User: The target is a DUF1330 domain-containing protein from Gordonia sp.: MELCCLIWATQGNAEGATEYEDEVLALLPDYGGEVVARAIGPGLDDMPHETQFLRLPDQQSLDAYLGDPRRLELNDQREELIERTIVYPVRVTGHR

The starting binder is a nanobody, numbered sequentially along its chain: EVQLVESGGGLVQAGGSLRLSCVASGIKKNRMDFAWYRQPPGNERDWVATIFGGGTEYADSVKGRFTVSRDNAKNTLYLQMNSLEPEDTATYYCWDHQHFIWGQGTLVTVSS

Folding the sequences together gives this model.
Amino acid sequence: MELCCLIWATQGNAEGATEYEDEVLALLPDYGGEVVARAIGPGLDDMPHETQFLRLPDQQSLDAYLGDPRRLELNDQREELIERTIVYPVRVTGHR
Amino acid sequence: EVQLVESGGGLVQAGGSLRLSCVASGIKKNRMDFAWYRQPPGNERDWVATIFGGGTEYADSVKGRFTVSRDNAKNTLYLQMNSLEPEDTATYYCWDHQHFIWGQGTLVTVSS
Repeated sequence: MELCCLIWATQGNAEGATEYEDEVLALLPDYGGEVVARAIGPGLDDMPHETQFLRLPDQQSLDAYLGDPRRLELNDQREELIERTIVYPVRVTGHR
Repeated sequence: EVQLVESGGGLVQAGGSLRLSCVASGIKKNRMDFAWYRQPPGNERDWVATIFGGGTEYADSVKGRFTVSRDNAKNTLYLQMNSLEPEDTATYYCWDHQHFIWGQGTLVTVSS
């Protein structure tokens, strides 16, 4: 399954949000997942700071990744750094 | 903390309409970025629609037939389903993007 993840950092926290995302995205291989592509922008106005395209085997793998204790340990940091998250399924095309 | 409860499912004839509700409790922020998904019998969960502060997005298969809306005062997300087809038969789930929480689902059966 392929996912699009849109991420908005809280005001003044773009670098910290990227560092948080670095840490949690590093867990994906444990669930058979990968980062297909990751775009980091300036986060102007209503635009997301990050757009990520992820690939995982199935819904069960996604649910397990999101519930990983290492992610849950970072929940206070996430609340401080991440203003908003949108996740929805996509089909990645035009590449490979 | 956050809990989502869907309701409004049932049996309906093809061409009919139904409105689903998703009531959220335990919300820490007043932002209700939610999505509707559905799981047809024997199939994987499919995305239906997302509502967020900047707008709405729909899967191609439901555009023009389904409308998502919300009532922030009641912490309730709605899915208005019109021109229902047998292919719309599924258990419908609401999902919280911020906390990664699913509701328990409500069954919609569309008979021909």

Expert: All structures and binding effects here are computed, not measured.

User: The first variant has G to L at position 53, G to F at 54 and F to G at 100. Binder G53 grazes target R84, G54 has no stable partner, and F100 rests against target L66, R78 and T85. Is predicted binding better or worse?

Expert: Worse, by prediction. No reliable pose emerges. Losing the F100 ring may remove useful packing, but the edits cannot be separated.

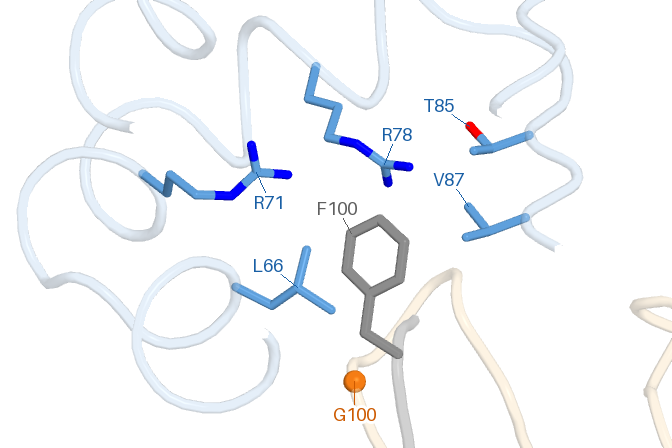
F to G at position 100, overlaid on the earlier pose, with the old side chain gray, the new residue orange and target L66, R78 and T85 blue. Only one of the repeated predictions is pictured each time, with dashes for its possible hydrogen bonds; the text counts only contacts that most of the models share.

User: Binder E57, in CDR2, has no lasting contact. Does E to L at position 57 leave binding unchanged?

Expert: No, predicted binding goes up, and this becomes the working design. L57 lies against target Y88, whose ring probably suits a nonpolar neighbour.

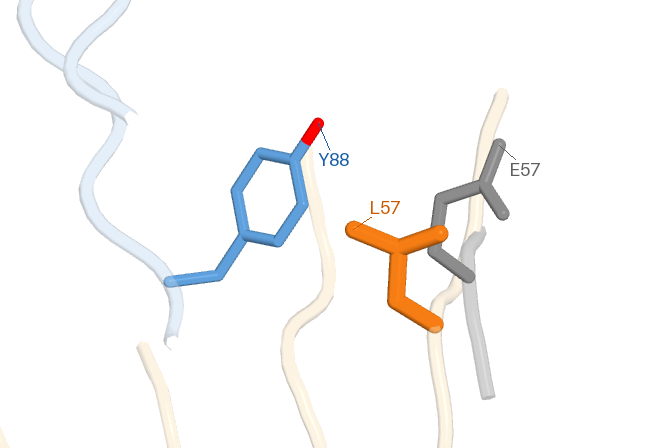
E to L at position 57, beside target Y88.

User: What would you expect from K to G at position 29, T to L at 50 and Q to V at 98? Binder K29 pairs with target E83, T50 brushes target V87 and Y88, and Q98 hydrogen-bonds to target R78, I82 and T85.

Expert: Expect much weaker binding, with no dependable pose. Valine's side chain cannot hydrogen-bond to the target backbone as glutamine's does, which may contribute.

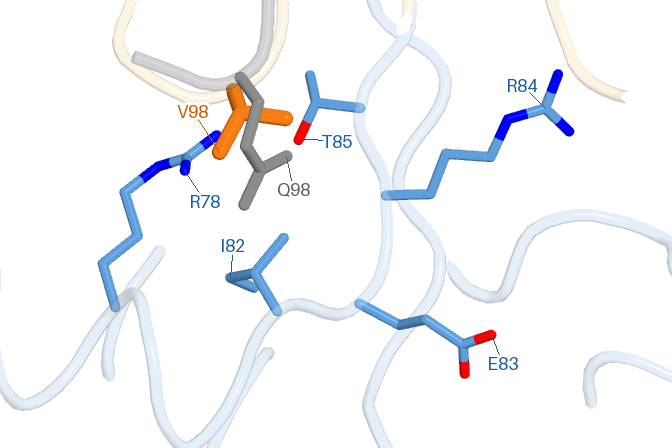
Q to V at position 98, near target R78, I82 and T85.

User: Do F to Y at position 52, H to A at 97 and F to I at 100 make it stick better? Binder F52 touches target I86, H97 target I86 and V87, and F100 target L66 and R78.

Expert: No, predicted binding stays roughly level, so none is kept. Y52 and I100 retain those partners, while A97 loses a backbone hydrogen bond but packs against target T85 and V87. Position 100 seems to tolerate another bulky hydrophobe.

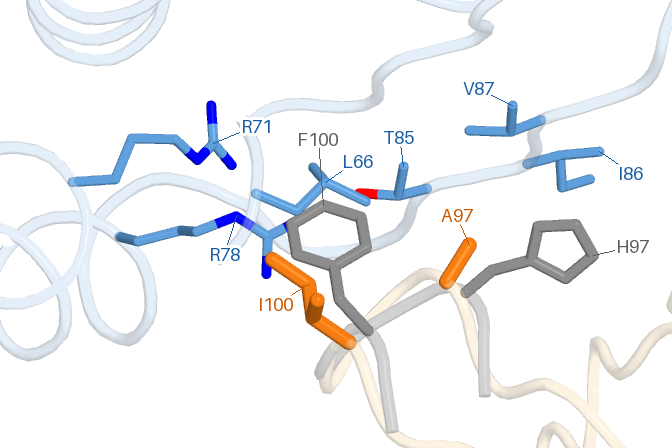
H to A at position 97 and F to I at 100, with target L66, R78, T85 and V87.

User: Is the binder worse after D to I at position 33, H to K at 99 and F to D at 100? Binder D33 salt-bridges target R84, H99 skims target E79, and F100 covers target L66 and R78.

Expert: Yes, it is predicted to bind far worse, and its placement is uncertain. Removing the salt bridge and putting charge beside a leucine are both plausible causes.

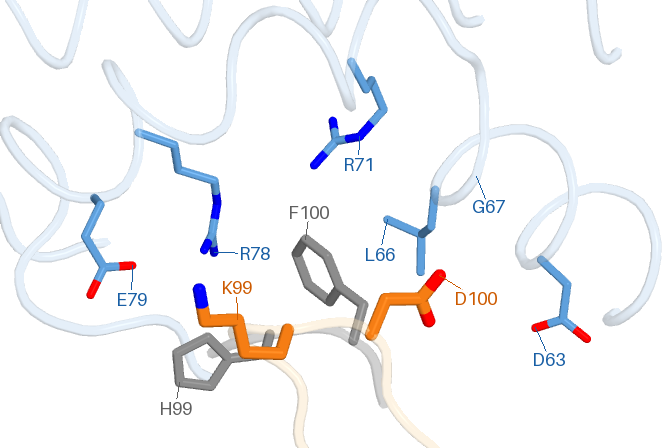
F to D at position 100 and H to K at 99, overlaid on the earlier pose near target L66, R78 and E79.

User: Are F to W at position 52, G to D at 53 and Q to N at 98 neutral? Binder F52 meets target I86, G53 grazes target R84, and Q98 bonds to target R78, I82 and T85.

Expert: No, they are predicted to help, and all join the working design. W52 spans target R84 and I86, D53 salt-bridges that arginine, and N98 keeps only the backbone bond to target R78. The added charge pair and larger ring may explain the gain.

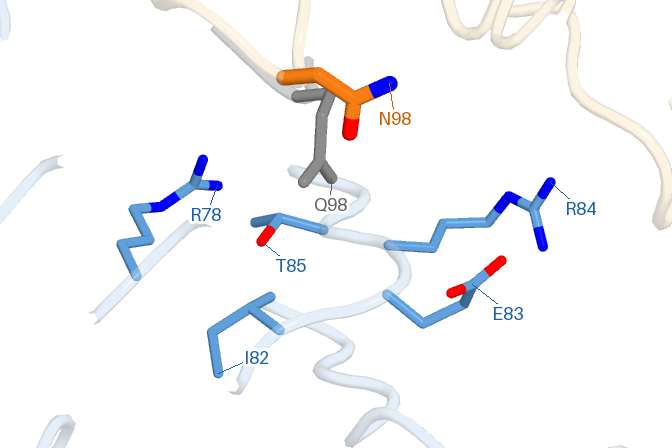
Q to N at position 98, with target R78, I82 and T85.

User: Take G to K at position 54, H to T at 97 and H to S at 99. Only binder H97 has steady contacts, along target T85 to V87. Better or worse?

Expert: Better, in the prediction, and all three carry forward. K54 salt-bridges target D46, T97 hydrogen-bonds to the backbone of target T85, and S99 brushes target R78. Either new polar link could be helping.

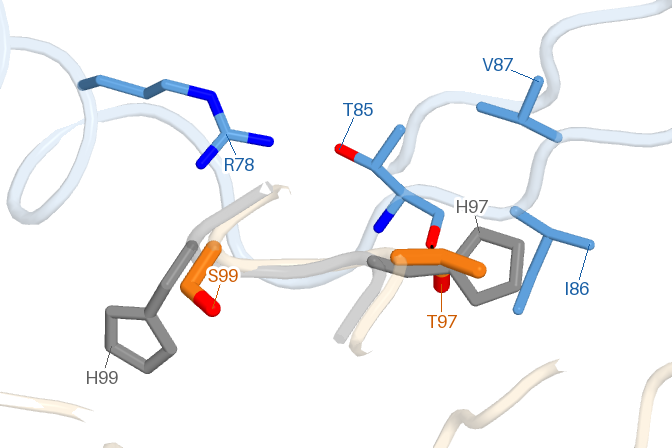
H to T at position 97 and H to S at 99, near target R78 and T85 to V87.

User: Do D to E at position 33, T to E at 97 and F to Y at 100 leave binding unchanged? Binder D33 contacts target R84 and I86, T97 target T85, and F100 target L66, R78 and T85.

Expert: No, computed binding drops sharply. E33 keeps its partners, E97 bonds to target T85 and V87, and Y100 bonds to target R78 while losing target T85. These contacts do not explain so large a fall.

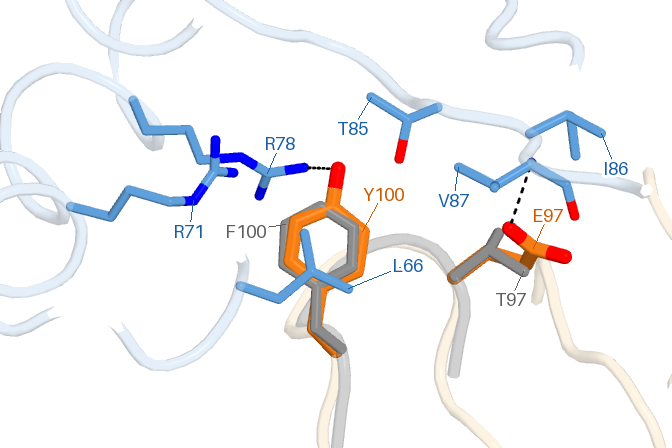
F to Y at position 100 and T to E at 97, with target L66, R78, T85 and V87.

User: What should follow from K to R at position 29, K to R at 54 and F to N at 100? Binder K29 touches target E79 and E83, K54 target D46, and F100 target L66, R78 and T85.

Expert: Expect far weaker binding. R29 salt-bridges target E83 and R54 still pairs with target D46, but N100 retains only target L66. That lost packing is the likeliest cause.

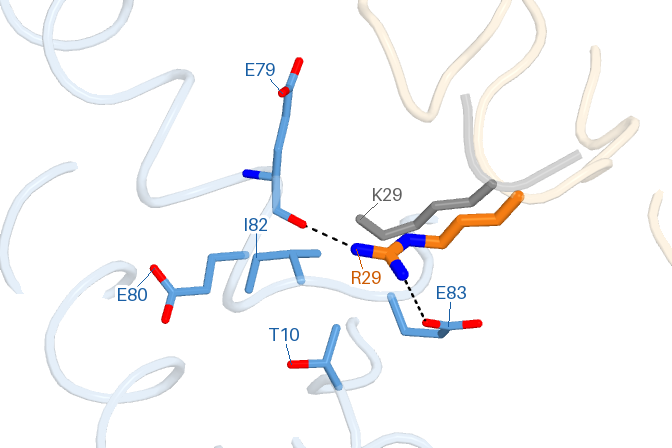
K to R at position 29, near target E79 and E83.

User: Do K to Y at position 29, T to R at 56 and F to H at 100 improve binding? Binder K29 and F100 have those same partners, and T56 has none.

Expert: No, modelled binding worsens. Y29 and R56 make no stable contact, and H100 reaches only target L66. A smaller, more polar ring probably fits this patch less well.

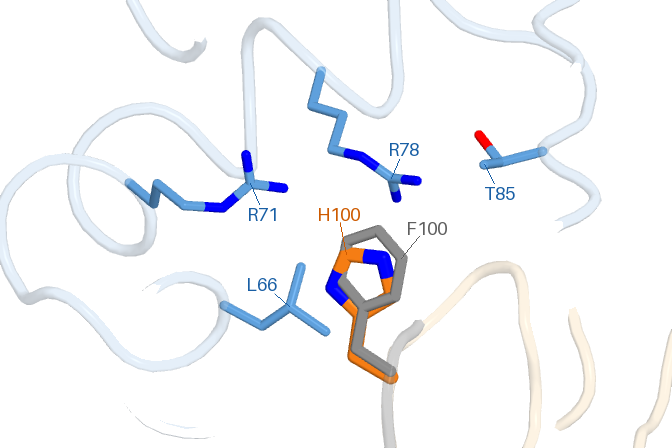
F to H at position 100, with target L66, R78 and T85.

User: Is the binder worse with only T to R at position 56, where threonine has no steady partner?

Expert: No, it is predicted to bind about the same, and the edit is dropped. R56 finds no partner either, suggesting the previous loss comes from position 29, 100 or both.

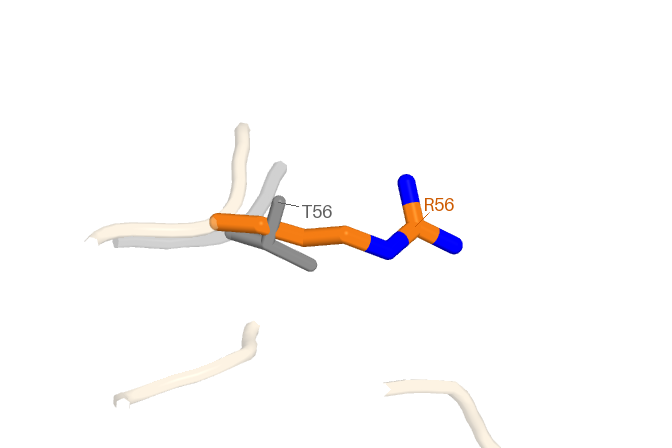
T to R at position 56, with no target residue close enough to draw.

User: Are D to R at position 53, K to R at 54 and F to N at 100 neutral? Binder D53 pairs with target R84, K54 with target D46, and F100 covers its usual patch.

Expert: No, they are predicted to be very detrimental. Both arginines pair with target D46, but R53 sits near the positive target R84, and N100 again holds only target L66. Repulsion may compound the lost packing.

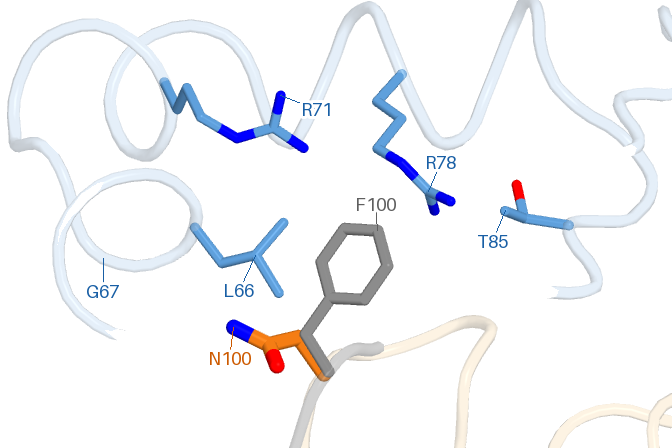
F to N at position 100, near target L66, R78 and T85.

User: Consider F to M at position 34, K to R at 54 and N to E at 98. Binder F34 lacks steady contact, K54 pairs with target D46, and N98 bonds to target R78 and T85. Stronger or weaker?

Expert: Much weaker, as modelled, although E98 adds a salt bridge to target R78. R54 approaches the like-charged target R84 and binder F100 loses target T85, which may account for part of the drop.

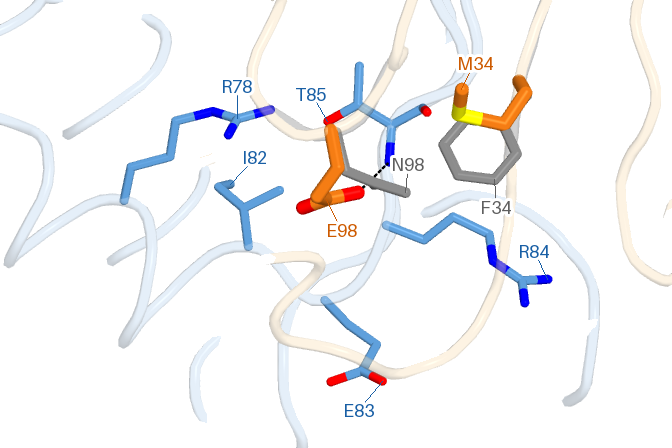
N to E at position 98 and F to M at 34, with target R78 and T85.

User: Does binding hold steady with K to Q at position 54, W to F at 95 and S to F at 99? Binder K54 pairs with target D46, W95 lies against target L66 and V87, and S99 grazes target R78.

Expert: No, predicted binding falls steeply. Q54 merely brushes target R84, F99 skims target E79, and F95 has no stable contact. Losing the salt bridge and tryptophan's reach could both matter.

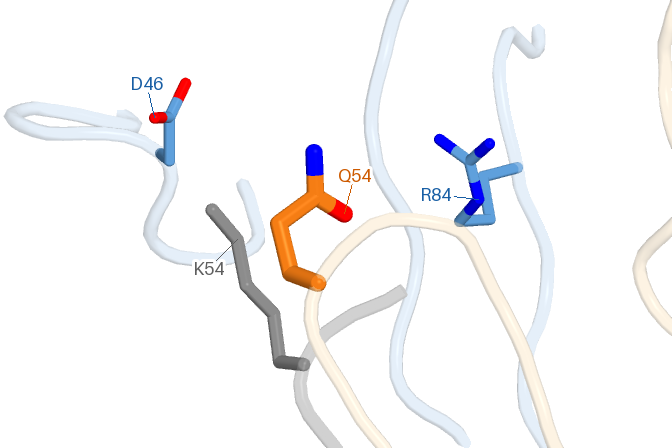
K to Q at position 54, with target D46 and R84.

User: What would you expect from K to R at position 29, R to F at 31 and F to E at 100? Binder K29 touches target E79 and E83, R31 salt-bridges the latter, and F100 covers target L66, R78 and T85.

Expert: Expect much weaker binding. R29 disengages, F31 packs without the salt bridge, and E100 pairs with target R71 and R78 but leaves target L66 and T85. The new charge pairs apparently cannot cover these losses.

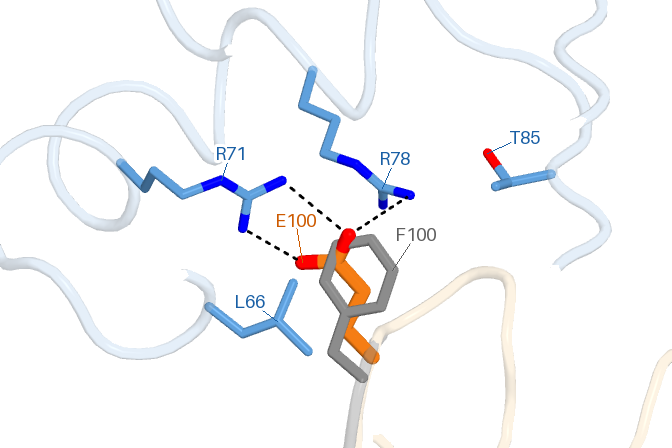
F to E at position 100, near target L66, R71 and R78.

User: Do K to P at position 29, F to M at 34 and G to H at 55 make it stick better? Only binder K29 has steady partners, target E79 and E83.

Expert: Yes, predicted binding improves, and all enter the working design. None makes lasting target contact, though binder E44 now meets target Q59, and binder W52 trades target W8 for target Y88. The cause is unclear, perhaps altered loop shape.

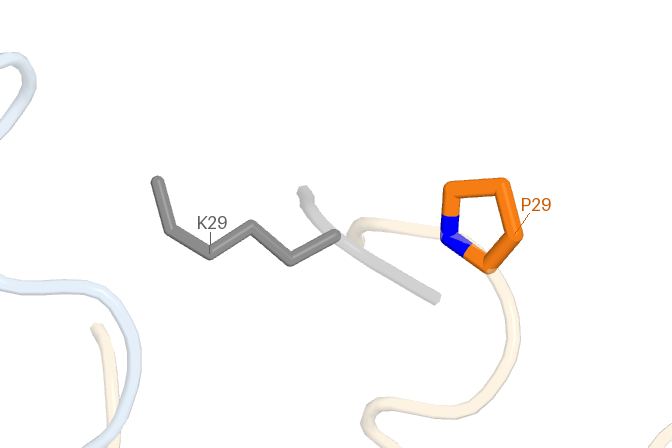
K to P at position 29, with the old binder overlaid on the new pose and no target residue nearby.

User: Is it worse after D to G at position 33, T to Y at 50 and D to S at 53? Both binder aspartates salt-bridge target R84, while T50 brushes target V87 and Y88.

Expert: Yes, computed binding is far worse. Y50 meets target I86, but G33 and S53 have no steady contact. Stripping both acidic partners from target R84 probably outweighs the new packing.

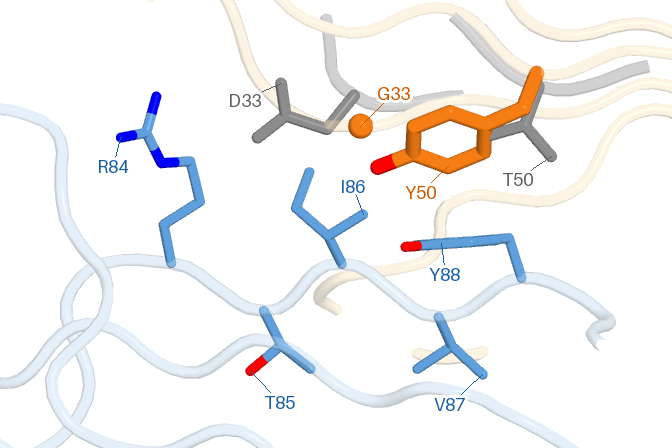
T to Y at position 50 and D to G at 33, with target R84 to Y88.

User: Which design is best overall, and what does this target want?

Expert: The working design that gains P29, M34 and H55 is best, predicted to bind far better than the start: EVQLVESGGGLVQAGGSLRLSCVASGIKPNRMDMAWYRQPPGNERDWVATIWDKHTLYADSVKGRFTVSRDNAKNTLYLQMNSLEPEDTATYYCWDTNSFIWGQGTLVTVSS

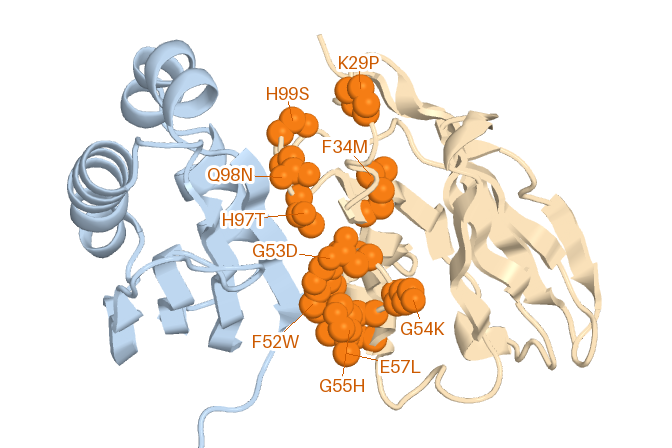
The final complex, with the target pale blue, the binder pale orange and side chains that differ from the start as orange spheres.

The predictions favor a bulky hydrophobe at binder position 100, against target L66, R78 and T85. Binder W95, W52, L57 and W47 extend the nonpolar cover along the target strand from I86 to P89. They also favor acids at 33 and 53 for target R84, arginine at 31 for target E83, and small polar residues at 97 and 98 for the backbone of target T85. Binder K54 is retained, though its bridge to target D46 is not evident in the final interface.

The predictions argue against glycine or polar and charged residues at 100, a smaller ring at 95, and removing the acids or adding positive charge beside target R84. Only leucine at 57 shows its benefit in isolation; the other preferences are inferred from contacts and combined edits.